The target is a C-type lectin domain-containing protein from Cyanophyceae.

Target sequence, possibly a single domain: MIILSLSEVQITNFSTPWGAEKGICYLGKTFLPINVHANHQEAIAACRRDLDLGMLSIILDDGDRITLCWYFSESFD

Starting nanobody, numbered sequentially rather than by an antibody scheme: QVQLVESGGALVQPGGSLRLSCAASGFTSRIRAERWYRQAPGKEREWVAGIEVGDGSTSYEDSVKGRFTISRDDARNTVYLQMNSLKPEDTAVYYCAAITNTDDNPQAVTLYWGQGTQVTVSS

Predicted starting complex, target first:
């Protein structure tokens, strides 16, 4: 279970066939913001559900919003 | 073949309502989330609303909160966007997107996009 602050990540744009998408770079992986949660408890519950499904997800707390993010593959067609 | 097909875009008066639909077909990987984005002429595409398939959690961009509602019909594999109290600034092409697990890396997700449907709010 990983909760990160803005100082621990890099905000980045990554290319898609439809244009640039905003993402979060952490330890060489790109994560797509999925959902903003009202509090840490909700975000942690969602993140645990994702991990139980085998998906790599992280939580970004930027002081304003608590955002659930999923590890994104650049395999577009 | 994977397809996302949006429909329901129209010309409507300010204050009016529209319901957009996005039908998904041909997906072999599980859809984990769906989203609506919009793009006005000369502007970057922006996220509007999202829904997680598993628990039904929804989220909205601030400018549409209270006016737009995203929902999903699991049986029809279709996501909807109910748009009320429409304003001229809502004029855009609206795109549906689906987020799925990838085939070759179960830890990761990827995106698929529809072709869009035009919404015009004008007197």
């Amino acid at each position: 279970m990983i909760i990160l602050s803005l100082s621990e990540v890099q905000i980045t744009n990554f290319s898609t066939p439809w244009g640039a998408e905003k993402g979060i770079c952490y330890l060489g992986k790109t994560f797509l913001p999925i959902n903003v949660h009202a509090n840490h408890q909700e975000a942690i519950a969602a993140c645990r559900r994702d991990l139980d499904l085998g998906m790599l997800s992280i939580i970004l707390d930027d002081g304003d919003r608590i955002t659930l993010c999923w590890y994104f593959s650049e395999s577009f067609d | 073949q994977v397809q996302l097909v949006e429909s329901g875009g129209a010309l409507v008066q300010p204050g009016g309502s529209l319901r957009l639909s996005c039908a998904a077909s041909g997906f072999t990987s599980r859809i984990r989330a769906e989203r609506w984005y919009r793009q006005a002429p000369g502007k970057e595409r922006e996220w509007v609303a999202g829904i997680e398939v598993g628990d039904g959690s929804t989220s909205y961009e601030d400018s549409v909160k209270g006016r737009f509602t995203i929902s999903r019909d699991d049986a029809r594999n279709t996501v909807y966007l109910q748009m009320n109290s429409l304003k001229p600034e809502d004029t855009a092409v609206y795109y549906c997107a689906a987020i799925t697990n990838t085939d070759d890396n179960p830890q990761a997700v990827t995106l698929y996009w529809g072709q869009g449907t035009q919404v015009t709010v004008s007197s």

Every structure and binding outcome here is a computer prediction, not a measurement.

What does L111M do to the starting design, our first reference? In the binder's CDR3, Leu111 rests against target Leu32 and Phe72. The candidate ranks better and becomes the reference. Methionine keeps both partners, and binder Trp113 gains contact with target Thr16. The contacts hardly explain the gain, though a flexible, unbranched chain may fit this hydrophobic patch more easily.

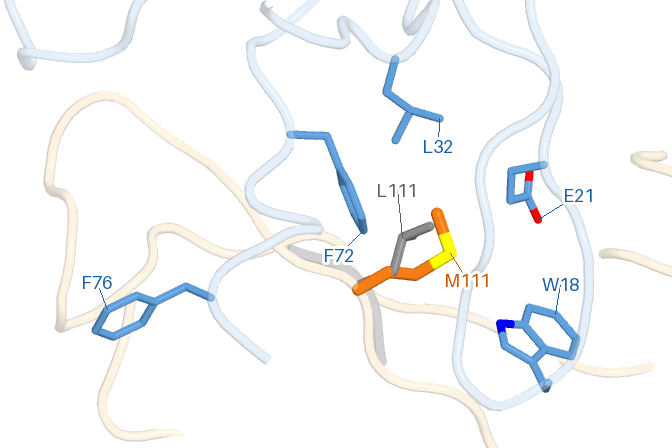
L111M near target Trp18, Leu32 and Phe72, with the old side chain gray, the new one orange and target residues blue. These views use one predicted model apiece and draw its polar contacts as dashes; the text goes by what most predictions agree on, which may be fewer bonds.

How does R32A/E52P/T110L fare? CDR1's Arg32 lies against target Met55 and Trp70, CDR2's Glu52 grazes Asn35, Leu68 and Trp70, and CDR3's Thr110 brushes Phe72. The result is a large predicted loss. Ala32 keeps the same partners, Pro52 meets target Ile34 and Asn35, and Leu110 meets Ser73, but binder Ile99 and Met111 both leave target Leu32. Proline may distort the CDR2 backbone, although no replacement is isolated here.

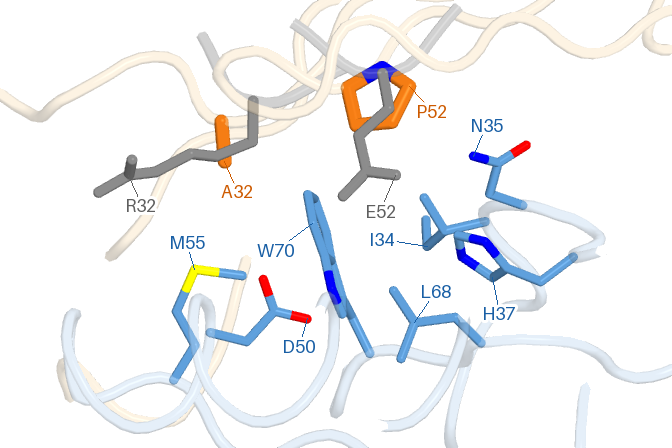
E52P and R32A with target Ile34, Asn35, Met55 and Trp70.

What about R35I/D104Y/T110W? CDR1's Arg35 forms a salt bridge with target Glu21, leans on Leu32 and hydrogen-bonds to the Pro33 backbone. In CDR3, Asp104 has no lasting partner and Thr110 skims target Phe72. This candidate ranks worse. Trp110 covers target Ser73, Ser75 and Phe76, but Tyr104 stays free, Ile35 only grazes Pro33 and Ile34, and binder Tyr37 loses Glu21. The lost polar network probably outweighs the added packing.

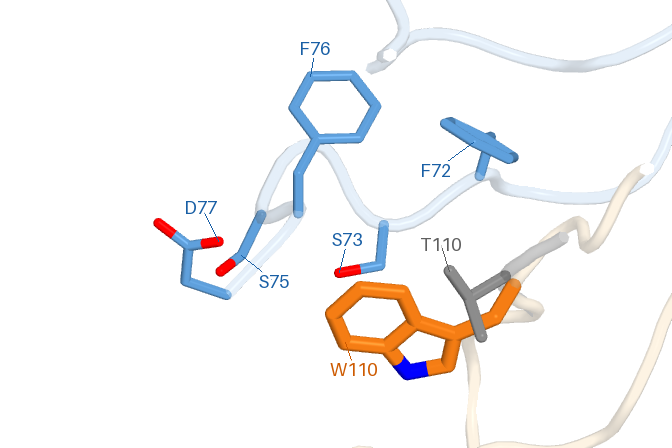
T110W beside target Ser73, Ser75 and Phe76.

Where does I99W/N105Y/T110L land? Within CDR3, Ile99 sits on target Leu32 and Trp70, while Asn105 and Thr110 lightly touch Tyr71 and Phe72, respectively. The modelled interface deteriorates sharply. Trp99 keeps Leu32 but loses Trp70, Tyr105 remains marginal, and Leu110 meets target Ser73. Binder Arg35 and Tyr37 also lose packing, so one possibility is that the bulky indole crowds its neighbours.

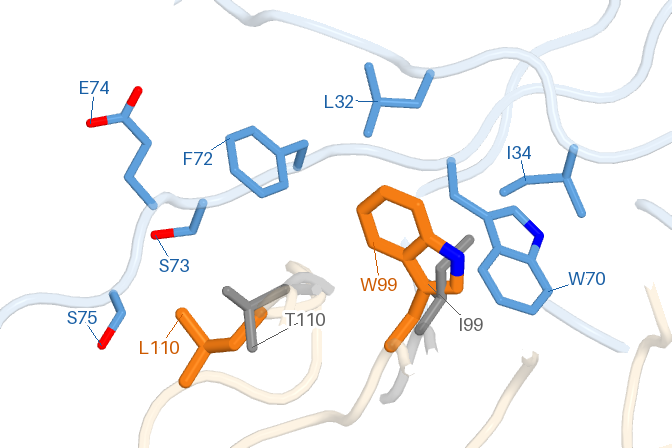
I99W and T110L with target Leu32, Trp70, Phe72 and Ser73.

What happens with G54A/T102L/D103R? Neither Gly54 in CDR2 nor Asp103 in CDR3 has a steady partner, and Thr102 just reaches target Ser73. The candidate outperforms the reference in silico and takes its place. Ala54 touches target Arg49, Leu102 lies against Ser75 and Phe76, and Arg103 meets Asp77 through packing and a backbone hydrogen bond. Binder Ser29 and Thr110 gain hydrogen bonds to target Asp77 and the Ser73 backbone, respectively, and binder Tyr112 reaches Phe76. A hydrophobic side chain and a positive charge plausibly suit the target's aromatic, acidic tail, but the credit cannot be divided among the three.

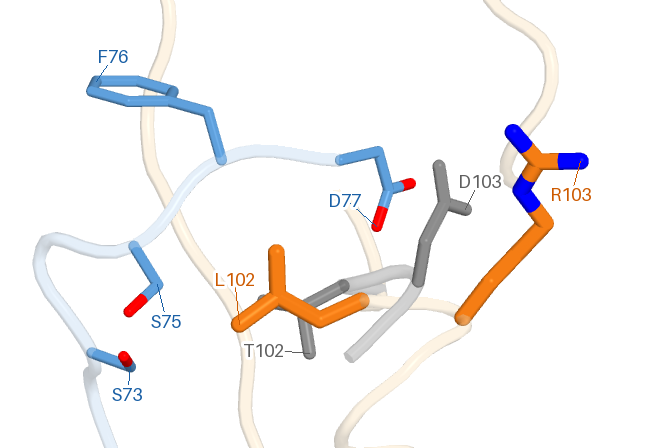
T102L and D103R alongside target Ser73, Ser75, Phe76 and Asp77.

Does D104Y alone make a difference? Binder Asp104 now makes glancing contact with target Asp77. The ranking is essentially unchanged, and the reference stays. Tyrosine is just as peripheral, which suggests that this side chain contributes little to the interface.

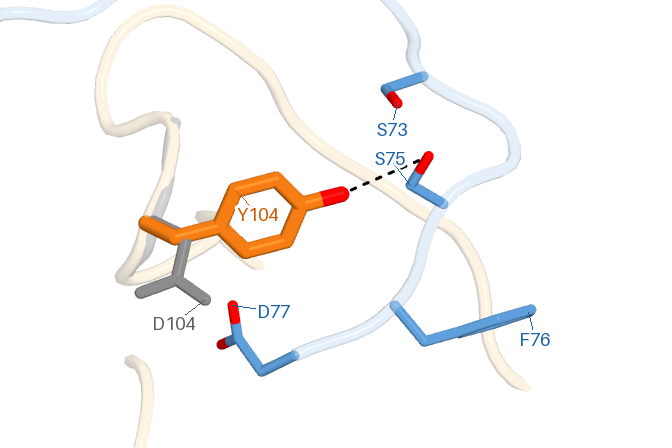
D104Y near target Phe76 and Asp77.

How does S57Y/N105F/M111L compare? CDR2's Ser57 hydrogen-bonds to target Asn35, Asn105 skims Tyr71, and Met111 now rests on Trp18 and Leu32. It ranks far worse. Tyr57 contacts target Asn35 and His37 and hydrogen-bonds to Glu42 and the Val36 backbone, Phe105 settles on Tyr71, and Leu111 adds Phe72. Yet binder Ser29 and Arg103 both release target Asp77, which may cost more than these additions return.

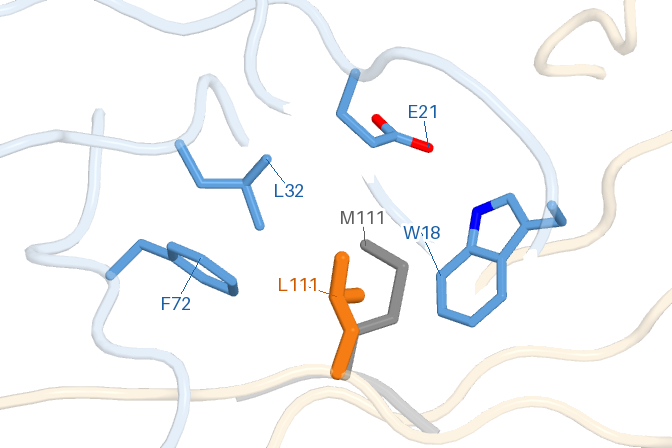
M111L among target Trp18, Leu32 and Phe72.

What follows from R35G/S59I/A108S? Binder Arg35 engages target Glu21, Leu32 and Pro33, CDR2's Ser59 brushes Ile34 and Asn35, and CDR3's Ala108 sits against Tyr71. The predicted loss is large. The nanobody can no longer be placed reliably on the target, so there are no new contacts to read. Stripping away the arginine is a plausible cause, though it is not isolated.

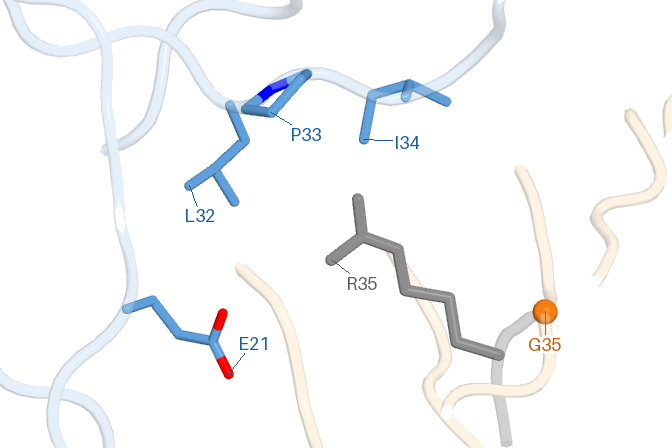
R35G with target Glu21, Leu32, Pro33 and Ile34.

And A33M/N105V/A108L? CDR1's Ala33 contacts target Trp70, while Ala108 and, faintly, Asn105 touch target Tyr71. The combination is predicted to destabilize the complex severely. Met33 adds target Ile34, Leu108 spreads onto Phe72 and Ser73, and Val105 finds no partner. Meanwhile, binder Arg35 loses Glu21 and Leu32, and Ser29 loses Asp77. Larger side chains in these close quarters may push the binder out of position.

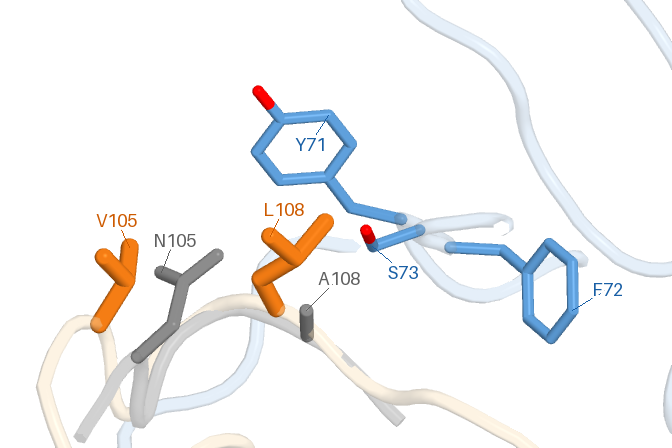
A108L and N105V beside target Tyr71, Phe72 and Ser73.

What does T110F do by itself? In this reference, binder Thr110 hydrogen-bonds to the target backbone at Ser73 and Ser75. The candidate underperforms in silico by a wide margin. Phe110 lies along target Glu74, Ser75 and Phe76, but its ring cannot replace those bonds. Binder Ser29 also loses target Asp77, which now sits near the like charge of binder Asp104. Threonine's small, polar side chain probably helps position the tail.

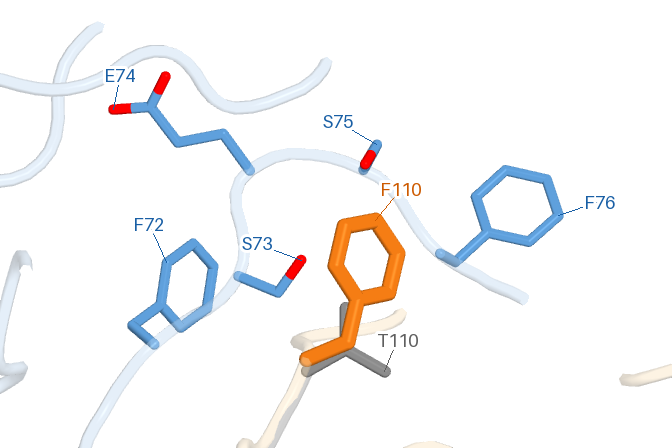
T110F with the target stretch from Phe72 to Phe76.

What is the effect of D55N? CDR2's Asp55 forms a salt bridge with target Arg49. The modelled interface holds level, and the reference is kept. Asn55 only skims target Asn35, His37 and Arg49, so the bridge seems dispensable, perhaps because binder Glu52 also pairs with that arginine.

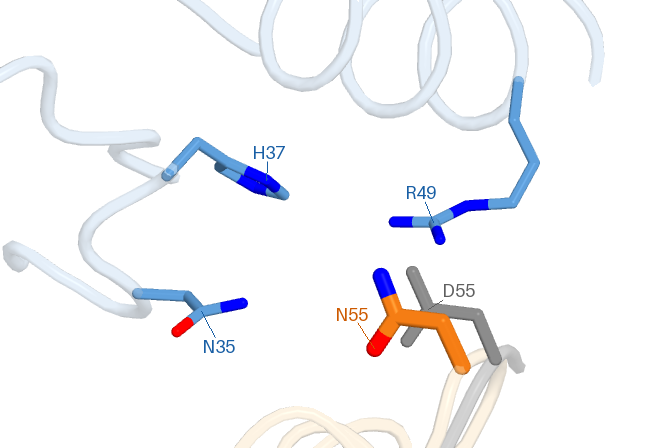
D55N near target Asn35, His37 and Arg49.

How does R35Y play out? Binder Arg35 links target Glu21, Leu32 and the Pro33 backbone. This single replacement ranks far worse. Tyr35 instead rests on target Ile34 and bonds to its backbone, while binder Tyr37 loses Trp18 and Glu21. As with isoleucine and glycine, the likely problem is that nothing supplies arginine's combination of reach and positive charge.

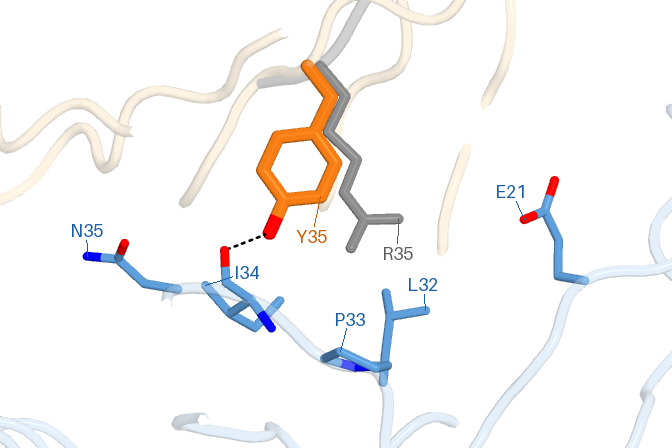
R35Y among target Glu21, Leu32, Pro33 and Ile34.

What comes of R32I/A108W/Y112W? Binder Arg32 contacts target Met55 and Trp70, Ala108 contacts Tyr71, and CDR3's Tyr112 contacts Phe76. The modelled interface deteriorates drastically, leaving no dependable binding arrangement. Tryptophan may be too large for position 108, but without contacts to inspect the cause remains open.

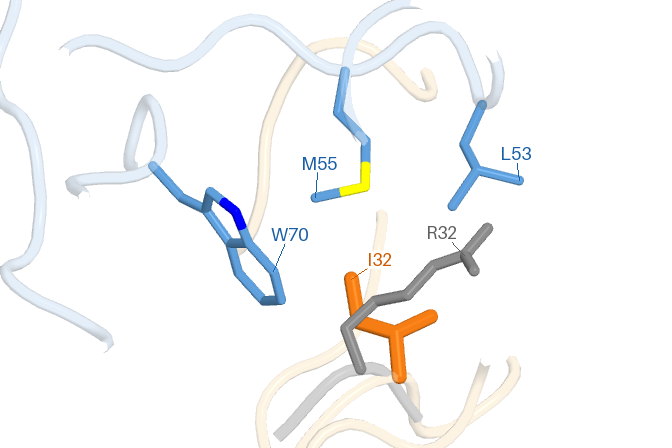
R32I with target Leu53, Met55 and Trp70.

Where does L102T/T110A/M111L rank? Binder Leu102 leans on target Ser75 and Phe76, Thr110 bonds to the tail's backbone, and Met111 touches Trp18 and Leu32. It ranks far worse. Thr102 shifts to target Ser73, Ala110 keeps only faint contacts, and Leu111 trades Trp18 for Phe72. Binder Ser29 loses Asp77 too, so a looser hold on the tail is probably part of the explanation.

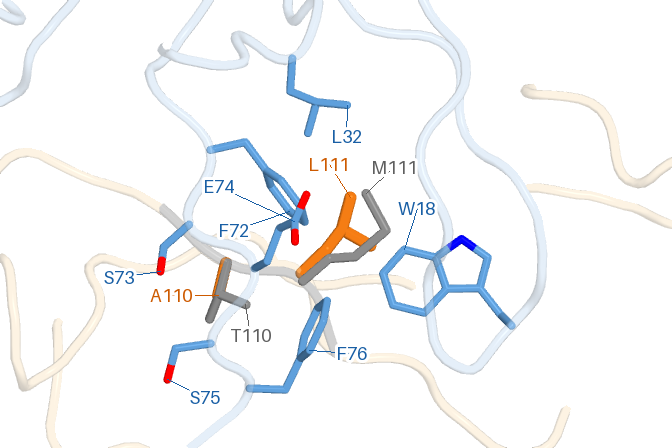
M111L and T110A with target Trp18, Leu32, Phe72, Ser73 and Ser75.

What about M111L on its own? It exchanges the binder methionine lying against target Trp18 and Leu32 for the starting residue. The answer is a predicted loss. Leu111 retains only Leu32, binder Arg35 loses its bridge to Glu21, and framework residues Tyr37 and Trp113 lose contact with target Trp18 and Pro17, respectively. This agrees with the first candidate and suggests that methionine helps its neighbours settle.

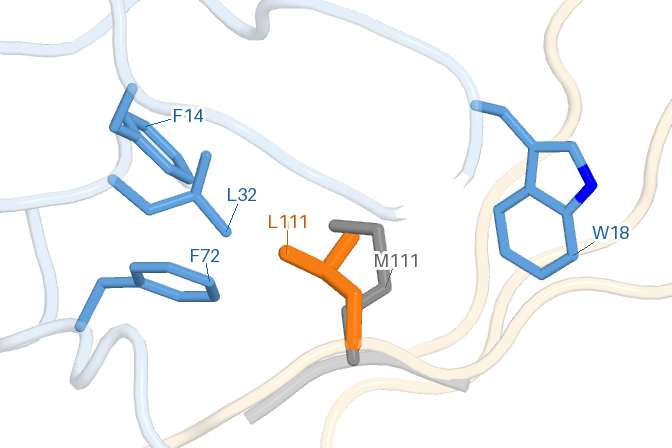
M111L near target Phe14, Trp18, Leu32 and Phe72.

How does R103A/Q107Y/V109I turn out? In CDR3, Arg103 holds target Asp77, and Gln107 pairs backbone to backbone with Leu56. Val109 pairs likewise with target Tyr71 and Ser73, its side chain against Trp70 and Phe72. The candidate underperforms heavily in silico. Tyr107 and Ile109 preserve the backbone bonds, and Ile109 adds target Leu32, but Ala103 has no partner and binder Ser29 also loses Asp77. That points toward position 103 without proving it.

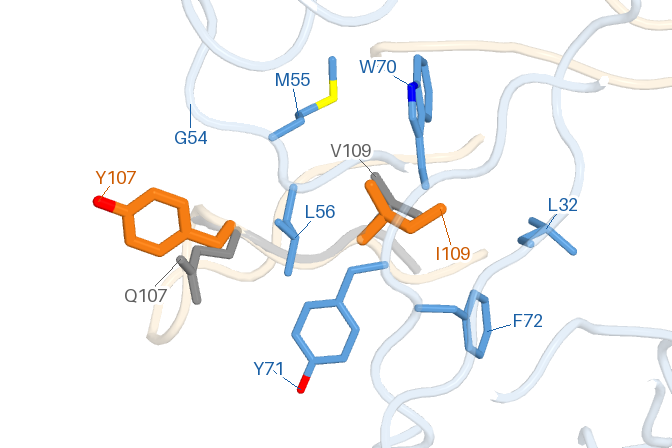
V109I and Q107Y with target Leu32, Leu56, Trp70, Tyr71 and Phe72.

What does S29F change? CDR1's Ser29 hydrogen-bonds to target Asp77. The replacement is predicted to destabilize the complex. Phe29 makes no lasting contact, binder Arg103 loses its own bond to Asp77, and Leu102 slips off target Phe76. A small hydroxyl-bearing residue presumably suits the acidic terminus better than a nonpolar ring.

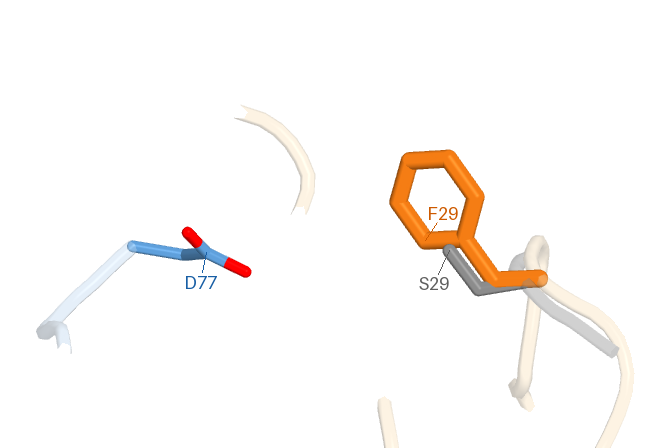
S29F and target Asp77.

How does A108G fare? The methyl group of binder Ala108 sits by target Tyr71. The candidate ranks worse. Glycine scarcely reaches that residue, binder Ser29 loses target Asp77, and binder Glu52 and Ala54 lose their interactions with Arg49. Lost packing and a floppier backbone may together unsettle the wider interface.

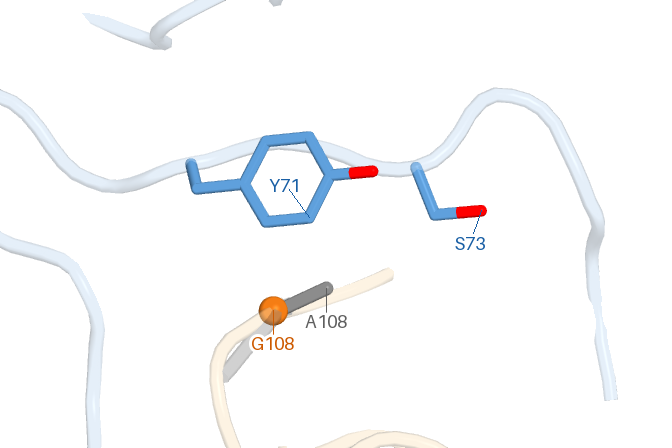
A108G beside target Tyr71 and Ser73.

The best design overall carries G54A/T102L/D103R/L111M. It ranks far better than the start, and its interface is predicted with moderate confidence.

Final sequence: QVQLVESGGALVQPGGSLRLSCAASGFTSRIRAERWYRQAPGKEREWVAGIEVADGSTSYEDSVKGRFTISRDDARNTVYLQMNSLKPEDTAVYYCAAITNLRDNPQAVTMYWGQGTQVTVSS

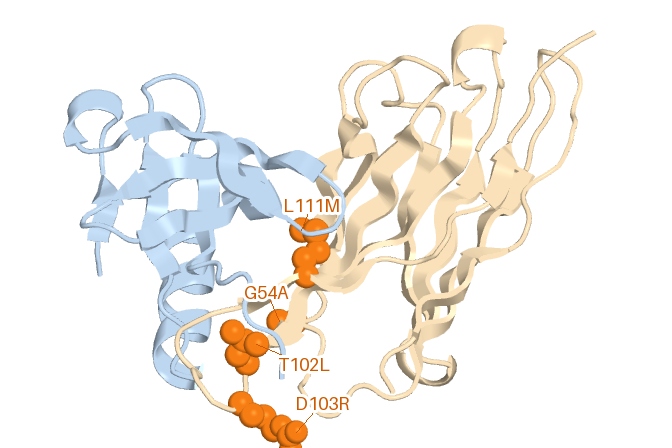
The whole final complex, with the target pale blue, the binder pale orange and side chains that differ from the start as orange spheres.

The predictions favor a binder whose CDR3 pairs with the target backbone through positions 107 and 109, while binder Arg32, Ala33, Ile99 and Val109 gather around target Trp70. Alanine looks the best fit at 108, since glycine ranks worse and larger residues appear only in combinations with large predicted losses. Single replacements support arginine at 35, facing target Glu21 together with binder Tyr37, and methionine over leucine at 111, against target Trp18 and Leu32.

At the target's tail, from Ser73 to Asp77, the predictions favor small hydrogen-bonding side chains at binder positions 29 and 110. They also favor hydrophobic Leu102 and positive Arg103, though that evidence comes from combined replacements. The binder has more freedom at 55 and 104, where asparagine and tyrosine, respectively, leave the ranking about the same.

The changes to avoid, on these predictions, are removing Arg35, putting aromatic rings at 29 or 110, and adding bulk at the expense of the links to target Glu21 and Asp77. Candidates that gain local packing while giving up those polar contacts repeatedly rank worse.